# Fitting a Nanobody to the Strands and Helix of a Thioredoxin

A surface that joins strands to a helix poses two chemical problems at once. Exposed backbone needs precisely aligned hydrogen-bond partners, while nonpolar side chains need a complementary shape to shield them from water. The target here, a thiol-disulfide isomerase or thioredoxin from Pseudomonadales, presents such a surface to a nanobody. All structures and binding outcomes below are model predictions, not measurements.

Target sequence: MLNIWATWCLPCREEMPTLDSLQAQLGGEQFEVVALSVDHAGISVVEKFYRKTGIQHLRQYIDPSTLATSTLGIEGVPTTLLIDHNGREIGRLVGAAEWDSPAMMDLMTRAIDGIRN

Starting nanobody: QVQLQESGGGLVQAGGSLRLSCAASGGTSSLKEMAWFRQAPGKAREFAAGIRISSGSTDYEDSVKGRFTISRDNAKNTMYLQMNSLKPEDTAVYYCAATPFYLRNLEDLENAGQYWGKGTQVTVSS

In silico complex, binder last:
């Protein structure tokens, strides 16, 4: 799962704790939440945000050139992509979500189990 | 939290028609795509028809093309499946599904469907 976000984006900041929770519960060999920042100011603003908000399980990723977002056709943040094991996009969600809700957890668990079988 | 309610199922003679409805309620503004799936006795659940909410684009399983028409009333948050020229092979439980994801293939709602209805029985007698 690939999340495109920025520290200046209010809806992005509001959903980040739920992404961290999702990573904590489902992260492993078959699933990772990749939170890719598009902050031009560099990785230090991401580090500050993680410290202030208590993010513990998400790794820090940044694309300050926005090359990845341009290639993926990202028009706004936050945008989240579902990526299969071959690196192919199977779907995307535009806008914020409650990523650790029971319905979302069930959806992601089914997707992971489909890969195992 | 979105809730989906199917209606319009029933018993119909071969060659007849039925119109299924899927009424969506709750936080429906987040929904991007909806579809109908069906499960015949002893078979796996399969994609029947899907619709992209914003564009109105549709997709159909080959065995129903030309007989089934999916549509949506945006004002009522209701998706429809018009089923014409029904065959005994169309006998199944029909499920409505919805997702906040924009999917490359609407068939992927089987795995990326966040919300599902309880199903409505369609029985086509010979």
């Amino acid at each position: 799962m690939l999340n495109i976000w920025a520290t200046w984006c209010l809806p992005c900041r509001e959903e980040m704790p739920t992404l961290d929770s999702l990573q904590a519960q489902l992260g492993g060999e078959q699933f990772e939440v990749v939170a890719l920042s598009v902050d031009h100011a560099g990785i230090s603003v991401v580090e500050k945000f993680y410290r202030k908000t208590g993010i513990q399980h998400l790794r820090q990723y940044i694309d300050p050139s926005t090359l990845a977002t341009s290639t993926l056709g990202i028009e706004g943040v936050p945008t989240t992509l579902l990526i299969d094991h071959n690196g192919r996009e199977i779907g995307r969600l535009v806008g914020a979500a409650e990523w650790d809700s029971p319905a979302m957890m069930d959806l992601m668990t089914r997707a992971i189990d489909g890969i195992r079988n | 939290q979105v809730q989906l309610q199917e209606s319009g199922g029933g018993l119909v003679q071969a060659g007849g028609s039925l119109r299924l409805s899927c009424a969506a309620s709750g936080g429906t503004s987040s929904l991007k795509e909806m579809a109908w799936f069906r499960q015949a006795p002893g078979k796996a659940r399969e994609f029947a028809a899907g619709i992209r909410i914003s564009s109105g684009s549709t997709d159909y399983e080959d065995s129903v093309k030309g007989r089934f028409t999916i549509s949506r009333d945006n004002a009522k948050n209701t998706m429809y499946l018009q089923m014409n020229s029904l065959k005994p092979e169309d006998t199944a439980v029909y499920y409505c599904a919805a997702t906040p994801f924009y999917l490359r293939n609407l068939e992927d709602l089987e795995n990326a469907g966040q919300y599902w209805g309880k199903g409505t029985q369609v029985t086509v007698s010979s």

Numbering is sequential along each chain and follows no antibody scheme. Target residues are always marked as such; all others are the binder's and lie in CDR3 unless noted.

At the start, P100 and F101 lie against target L93, Y102 and R104 pair with the target's backbone, and G113 and Q114 meet its helix. Each variant is built on and compared with the baseline, the best design so far.

## 1. Y102R+A112P

Y102 makes a backbone hydrogen bond with target R92 and rests on target V94; A112 grazes target L107. The variant is predicted to bind worse.

The model cannot place it reliably. Arginine may be repelled by target R92, or proline may distort the loop.

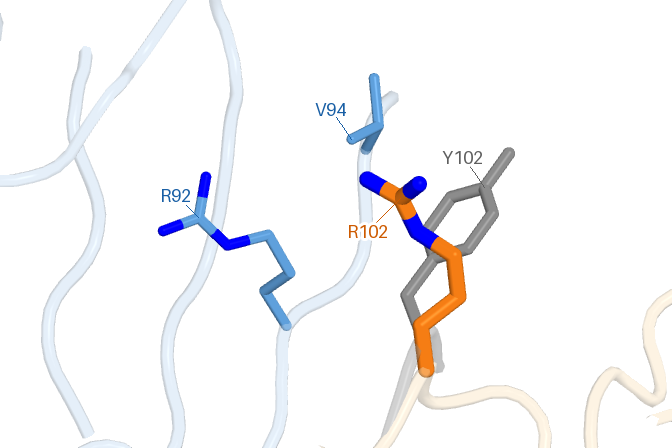
Y102R beside target R92 and V94, with the old side chain gray, the new one orange and target residues blue. Only one of the repeated predictions is pictured each time, with dashes for its possible hydrogen bonds; only those that persist from model to model count as bonds in the text.

## 2. D108T+A112G

D108 just reaches target I90, as A112 does target L107. Predicted affinity decreases.

No dependable pose emerges, and such faint contacts explain little. Removing a carboxylate and adding a flexible glycine might loosen the loop.

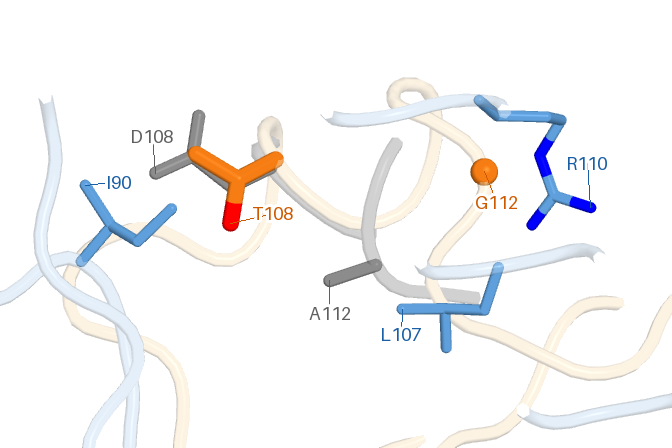
D108T+A112G overlaid on the earlier design's pose, near target I90, L107 and R110.

## 3. L103F+R104A

L103 brushes target I90 and G91. R104 packs against target E89, forms a salt bridge with it, and hydrogen-bonds to the backbones of target E89 and I90. The result is a predicted loss.

The pose becomes uncertain. Alanine has no side-chain hydrogen-bond donor and phenylalanine may crowd the strand, but the effects cannot be separated.

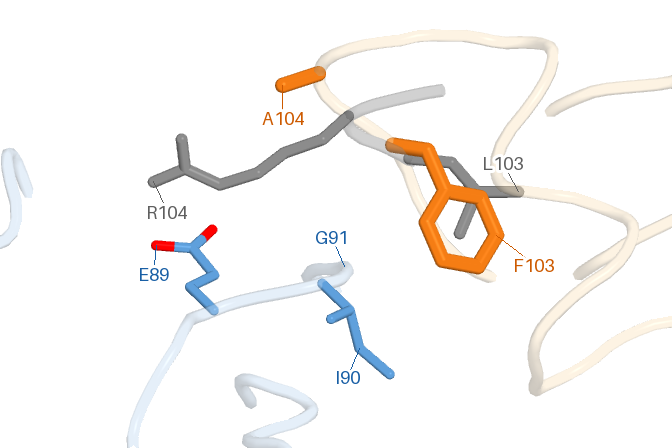
L103F+R104A at target E89, I90 and G91.

## 4. R104T+E110R

R104 holds its salt bridge and hydrogen bonds around target E89, whereas E110 has no steady partner. This pair is predicted to boost binding and becomes the baseline.

T104 keeps hydrogen bonds to the backbones of target E89 and I90 and adds packing on target I90. The salt bridge thus appears dispensable, and threonine, with its hydroxyl and branched shape, plausibly suits a strand. R110 makes no steady contact but may share the credit.

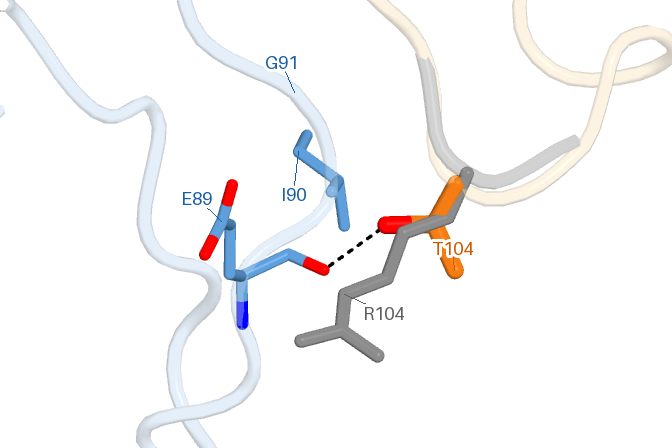
R104T next to target E89, I90 and G91.

## 5. Y102L+G113E

Y102 pairs with target R92 and covers target V94, while the backbone of G113 hydrogen-bonds to target R110. By the model, the variant is far less likely to bind.

Its placement is unresolved. Leucine may replace the flat ring poorly, or glutamate may not fit where the backbone approaches the helix.

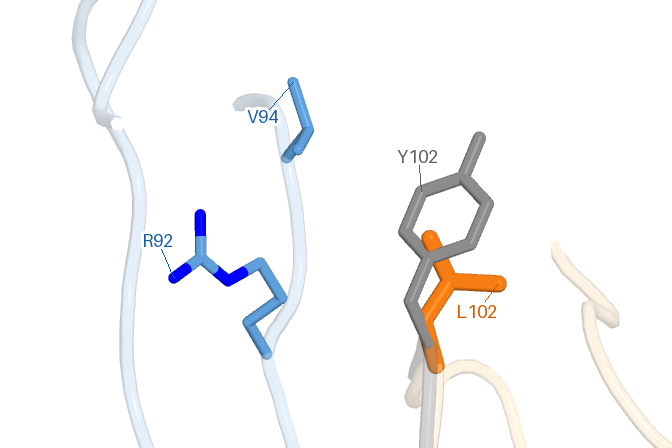
Y102L beside target R92 and V94.

## 6. E107R+N111Y

E107 has no lasting target contact, and N111 only skims target L107 and R110. Predicted affinity increases, and both changes are carried forward.

Y111 lies across target R110, A111 and G114. Small helix residues such as alanine and glycine leave room for a ring, a possible source of the gain. R107 has no steady partner, though its reversed charge could matter.

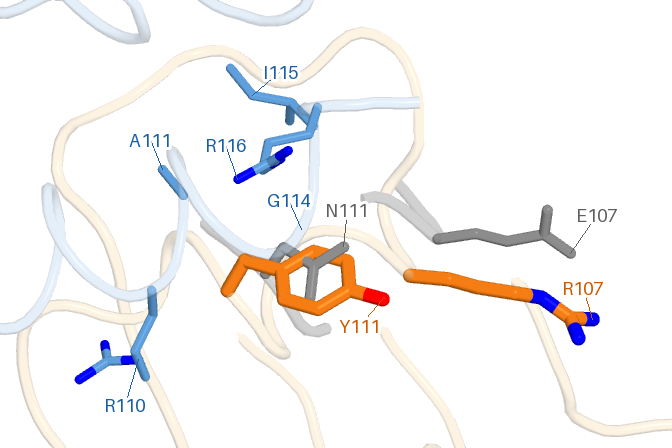
E107R+N111Y near target R110, A111, G114, I115 and R116.

## 7. F101Y+G113F

F101 sits among target L82, R92, L93, W99, M104, L107 and M108; G113 bonds to target R110. A large predicted loss follows.

No trustworthy pose remains. Burying a hydroxyl in this mostly nonpolar pocket could be costly, as could forcing a ring into glycine's place.

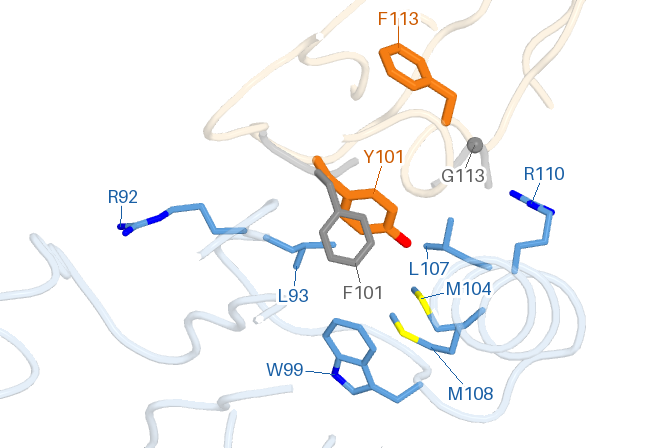
F101Y+G113F with target R92, L93, W99, M104, L107, M108 and R110.

## 8. Y111G+G113R

Y111 covers target R110, A111 and G114, with G113 hydrogen-bonded alongside. The variant is predicted to bind much worse.

The model settles on no clear arrangement. Glycine removes the ring and may slacken the loop, while arginine brings bulk and like charge toward target R110.

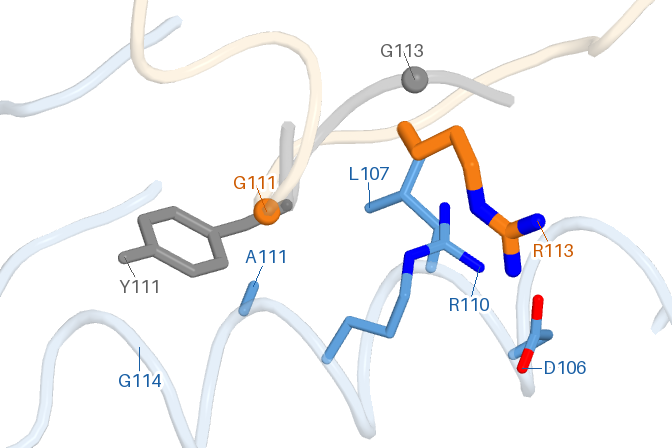
Y111G+G113R overlaid on the earlier design's pose, near target D106, L107, R110, A111 and G114.

## 9. R110Y

The binder's R110 has no consistent contact with the target. Predicted binding is essentially unchanged, so arginine stays.

Y110 merely grazes target R110. This position seems peripheral, with no particular need for positive charge.

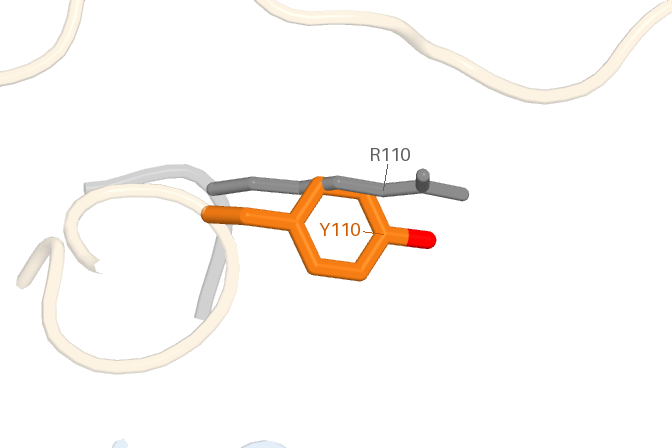
R110Y, with no target residue close enough to be drawn.

## 10. F101V+G113E

F101 occupies the nonpolar pocket, and G113 bonds to target R110. Predicted affinity decreases sharply.

There is no credible pose to inspect. Valine may underfill the pocket, but G113E also appears in variant 5 and could account for the loss alone.

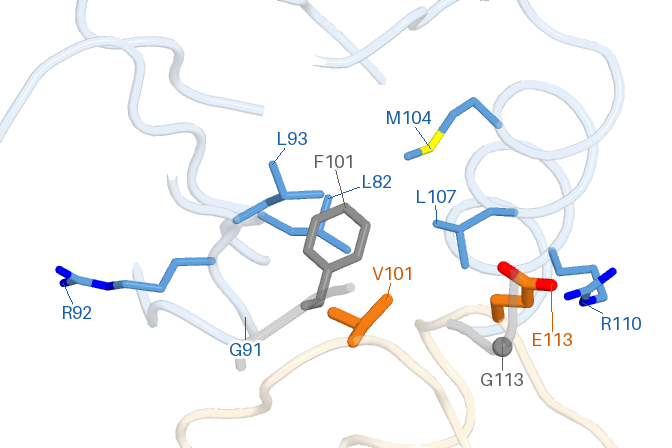
F101V+G113E among target L82, G91, R92, L93, M104, L107 and R110.

## 11. G113E+Q114R

Beside the hydrogen bond from G113 to target R110, Q114 rests on target A103 and L107. These changes are predicted to diminish binding greatly.

The pose is again uncertain. Arginine may suit the nonpolar patch poorly, yet every large replacement of G113 so far accompanies a large predicted loss, whatever its charge. That suggests a lack of room.

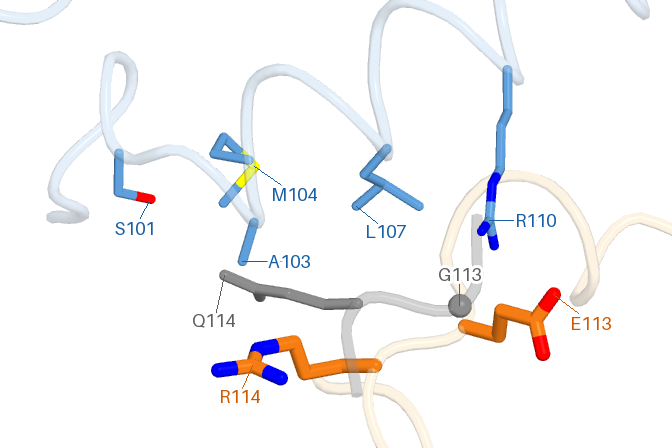
G113E+Q114R near target S101, A103, M104, L107 and R110.

## 12. G113A+Q114N

G113 and Q114 meet the helix at target R110, A103 and L107. The model rates binding about the same, and the baseline stands.

A113 preserves the backbone hydrogen bond, while the shorter N114 keeps only target L107. Position 113 apparently has space for a methyl group.

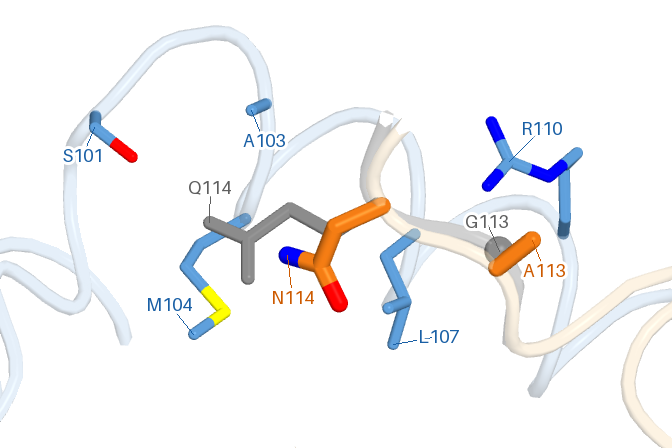
G113A+Q114N near target S101, A103, M104, L107 and R110.

## 13. K32R+Q114M

K32, in CDR1, makes no steady contact; Q114 lays a polar side chain over target A103 and L107. The outcome is a predicted gain, and both changes enter the baseline.

M114 retains those neighbors and adds target M104. Its flexible, nonpolar chain probably matches this patch better than an amide does. R32 stays off the interface, although a contribution cannot be excluded.

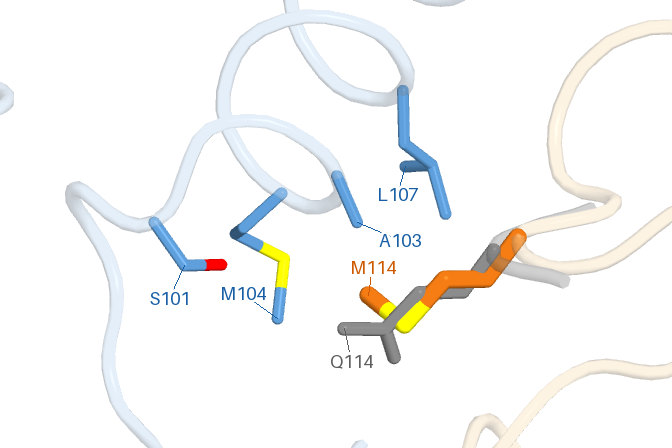
Q114M beside target S101, A103, M104 and L107.

## 14. A112L

A112 makes only glancing contact with target L107. The variant is predicted to bind better and becomes the baseline.

L112 packs against target L82 and L107, likely filling nonpolar space between strand and helix. As a lone change, it can take the credit. Its neighbors adjust: Y102 gains packing on target R92, M114 leaves target A103, and T104 loses a hydrogen bond to target I90 while keeping their backbone pairing.

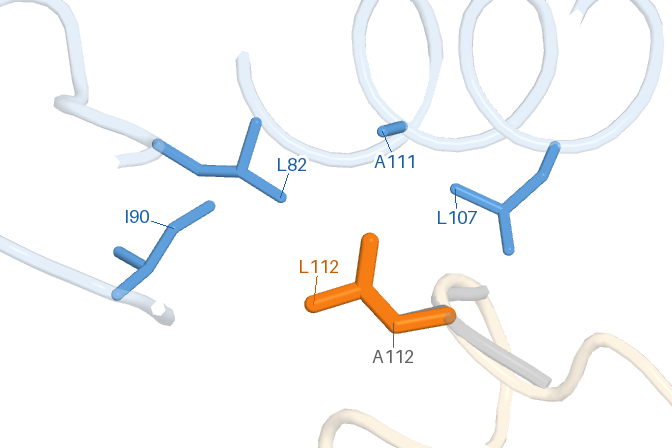
A112L among target L82, I90, L107 and A111.

## 15. E33D+F101L

E33, in CDR1, has no regular partner, whereas F101 touches the pocket from target L82 to M108. Predicted affinity holds about level, and neither change is kept.

L101 packs only on target L93, D33 makes no steady contact, and L112 shifts from target L82 to target A111. The contacts do not explain why so much lost packing costs so little, but an aromatic ring appears optional here.

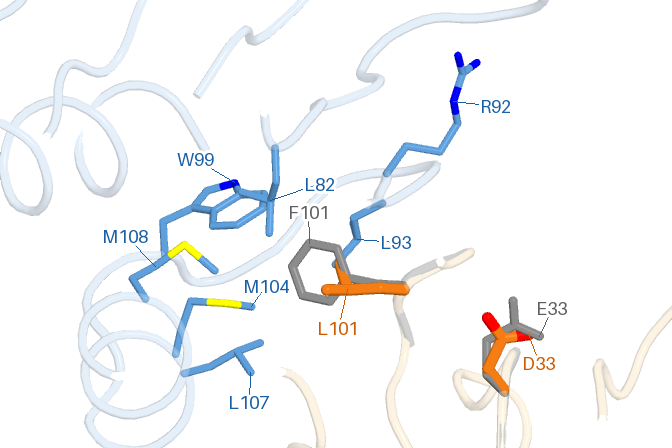
E33D+F101L, shown with target L82, R92, L93, W99, M104, L107 and M108.

## 16. Y111W

Y111 packs on target R110, A111 and G114, and its backbone now bonds to target R110. There is no clear predicted gain or loss, so tyrosine remains.

W111 keeps the hydrogen bond but packs only on target G114, while M114 regains target A103. The larger ring seems to offer no extra coverage.

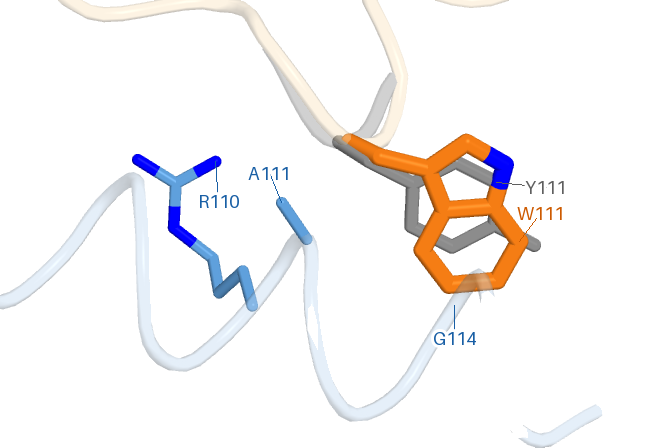
Y111W over target R110, A111 and G114.

## 17. Y111N+M114L

Y111 lies along the helix, and M114 contacts target M104 and L107. The variant is predicted to bind about as well, leaving the baseline in place.

N111 retains the hydrogen bond and packing with target R110. L114 covers target A103, M104 and L107, and L112 gains target I90. Either this packing offsets the missing ring, or the ring matters less than variant 6 suggests.

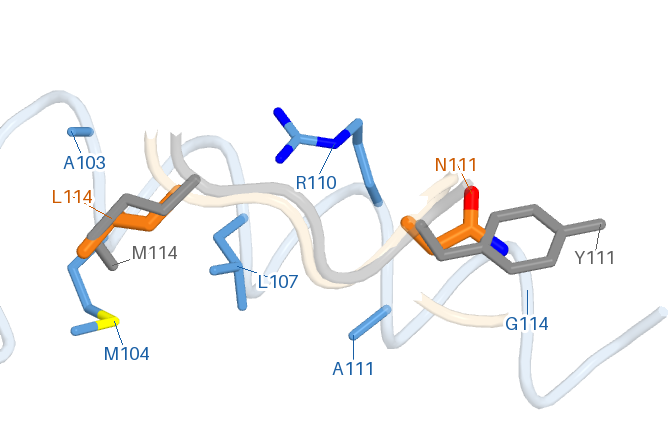
Y111N+M114L near target A103, M104, L107, R110, A111 and G114.

## The resulting design

The best design is variant 14, which carries K32R+R104T+E107R+E110R+N111Y+A112L+Q114M. It is predicted to bind far better than the starting nanobody, and the model is confident in its interface.

Final sequence: QVQLQESGGGLVQAGGSLRLSCAASGGTSSLREMAWFRQAPGKAREFAAGIRISSGSTDYEDSVKGRFTISRDNAKNTMYLQMNSLKPEDTAVYYCAATPFYLTNLRDLRYLGMYWGKGTQVTVSS

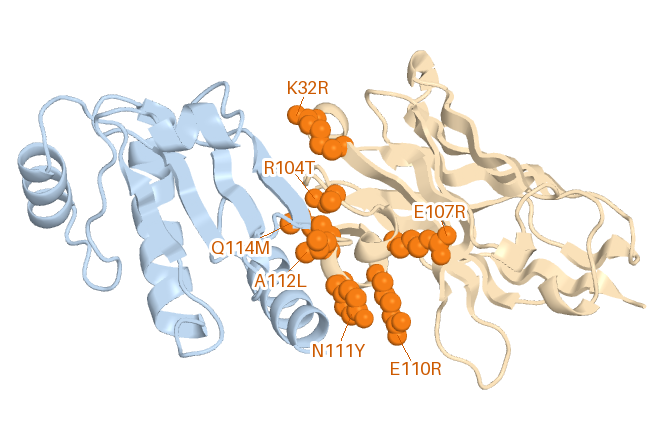
The whole final complex, with the target pale blue, the binder pale orange and side chains that differ from the start as orange spheres.

## What this target wants

The predictions favor a CDR3 that pairs with the target's exposed backbone and covers the nonpolar surface beside it. Y102 and T104 supply the pairing with target R92 and I90, and no salt bridge to target E89 seems necessary. P100 rests on target L93, while position 101 suits phenylalanine or leucine at the hydrophobic pocket.

Toward the helix, the model favors leucine at 112, the only gain traced to a single change, and methionine or leucine at 114. Position 111 accepts tyrosine, tryptophan or, alongside L114, asparagine, each with a backbone bond to target R110. Position 113 should stay glycine or alanine, preserving its own bond to that residue.

Large side chains at 113 are the clearest thing to avoid. Replacing Y102, putting proline or glycine at 112, and putting tyrosine or valine at 101 also accompany predicted losses. All these warnings come from paired changes, so individual blame remains an inference.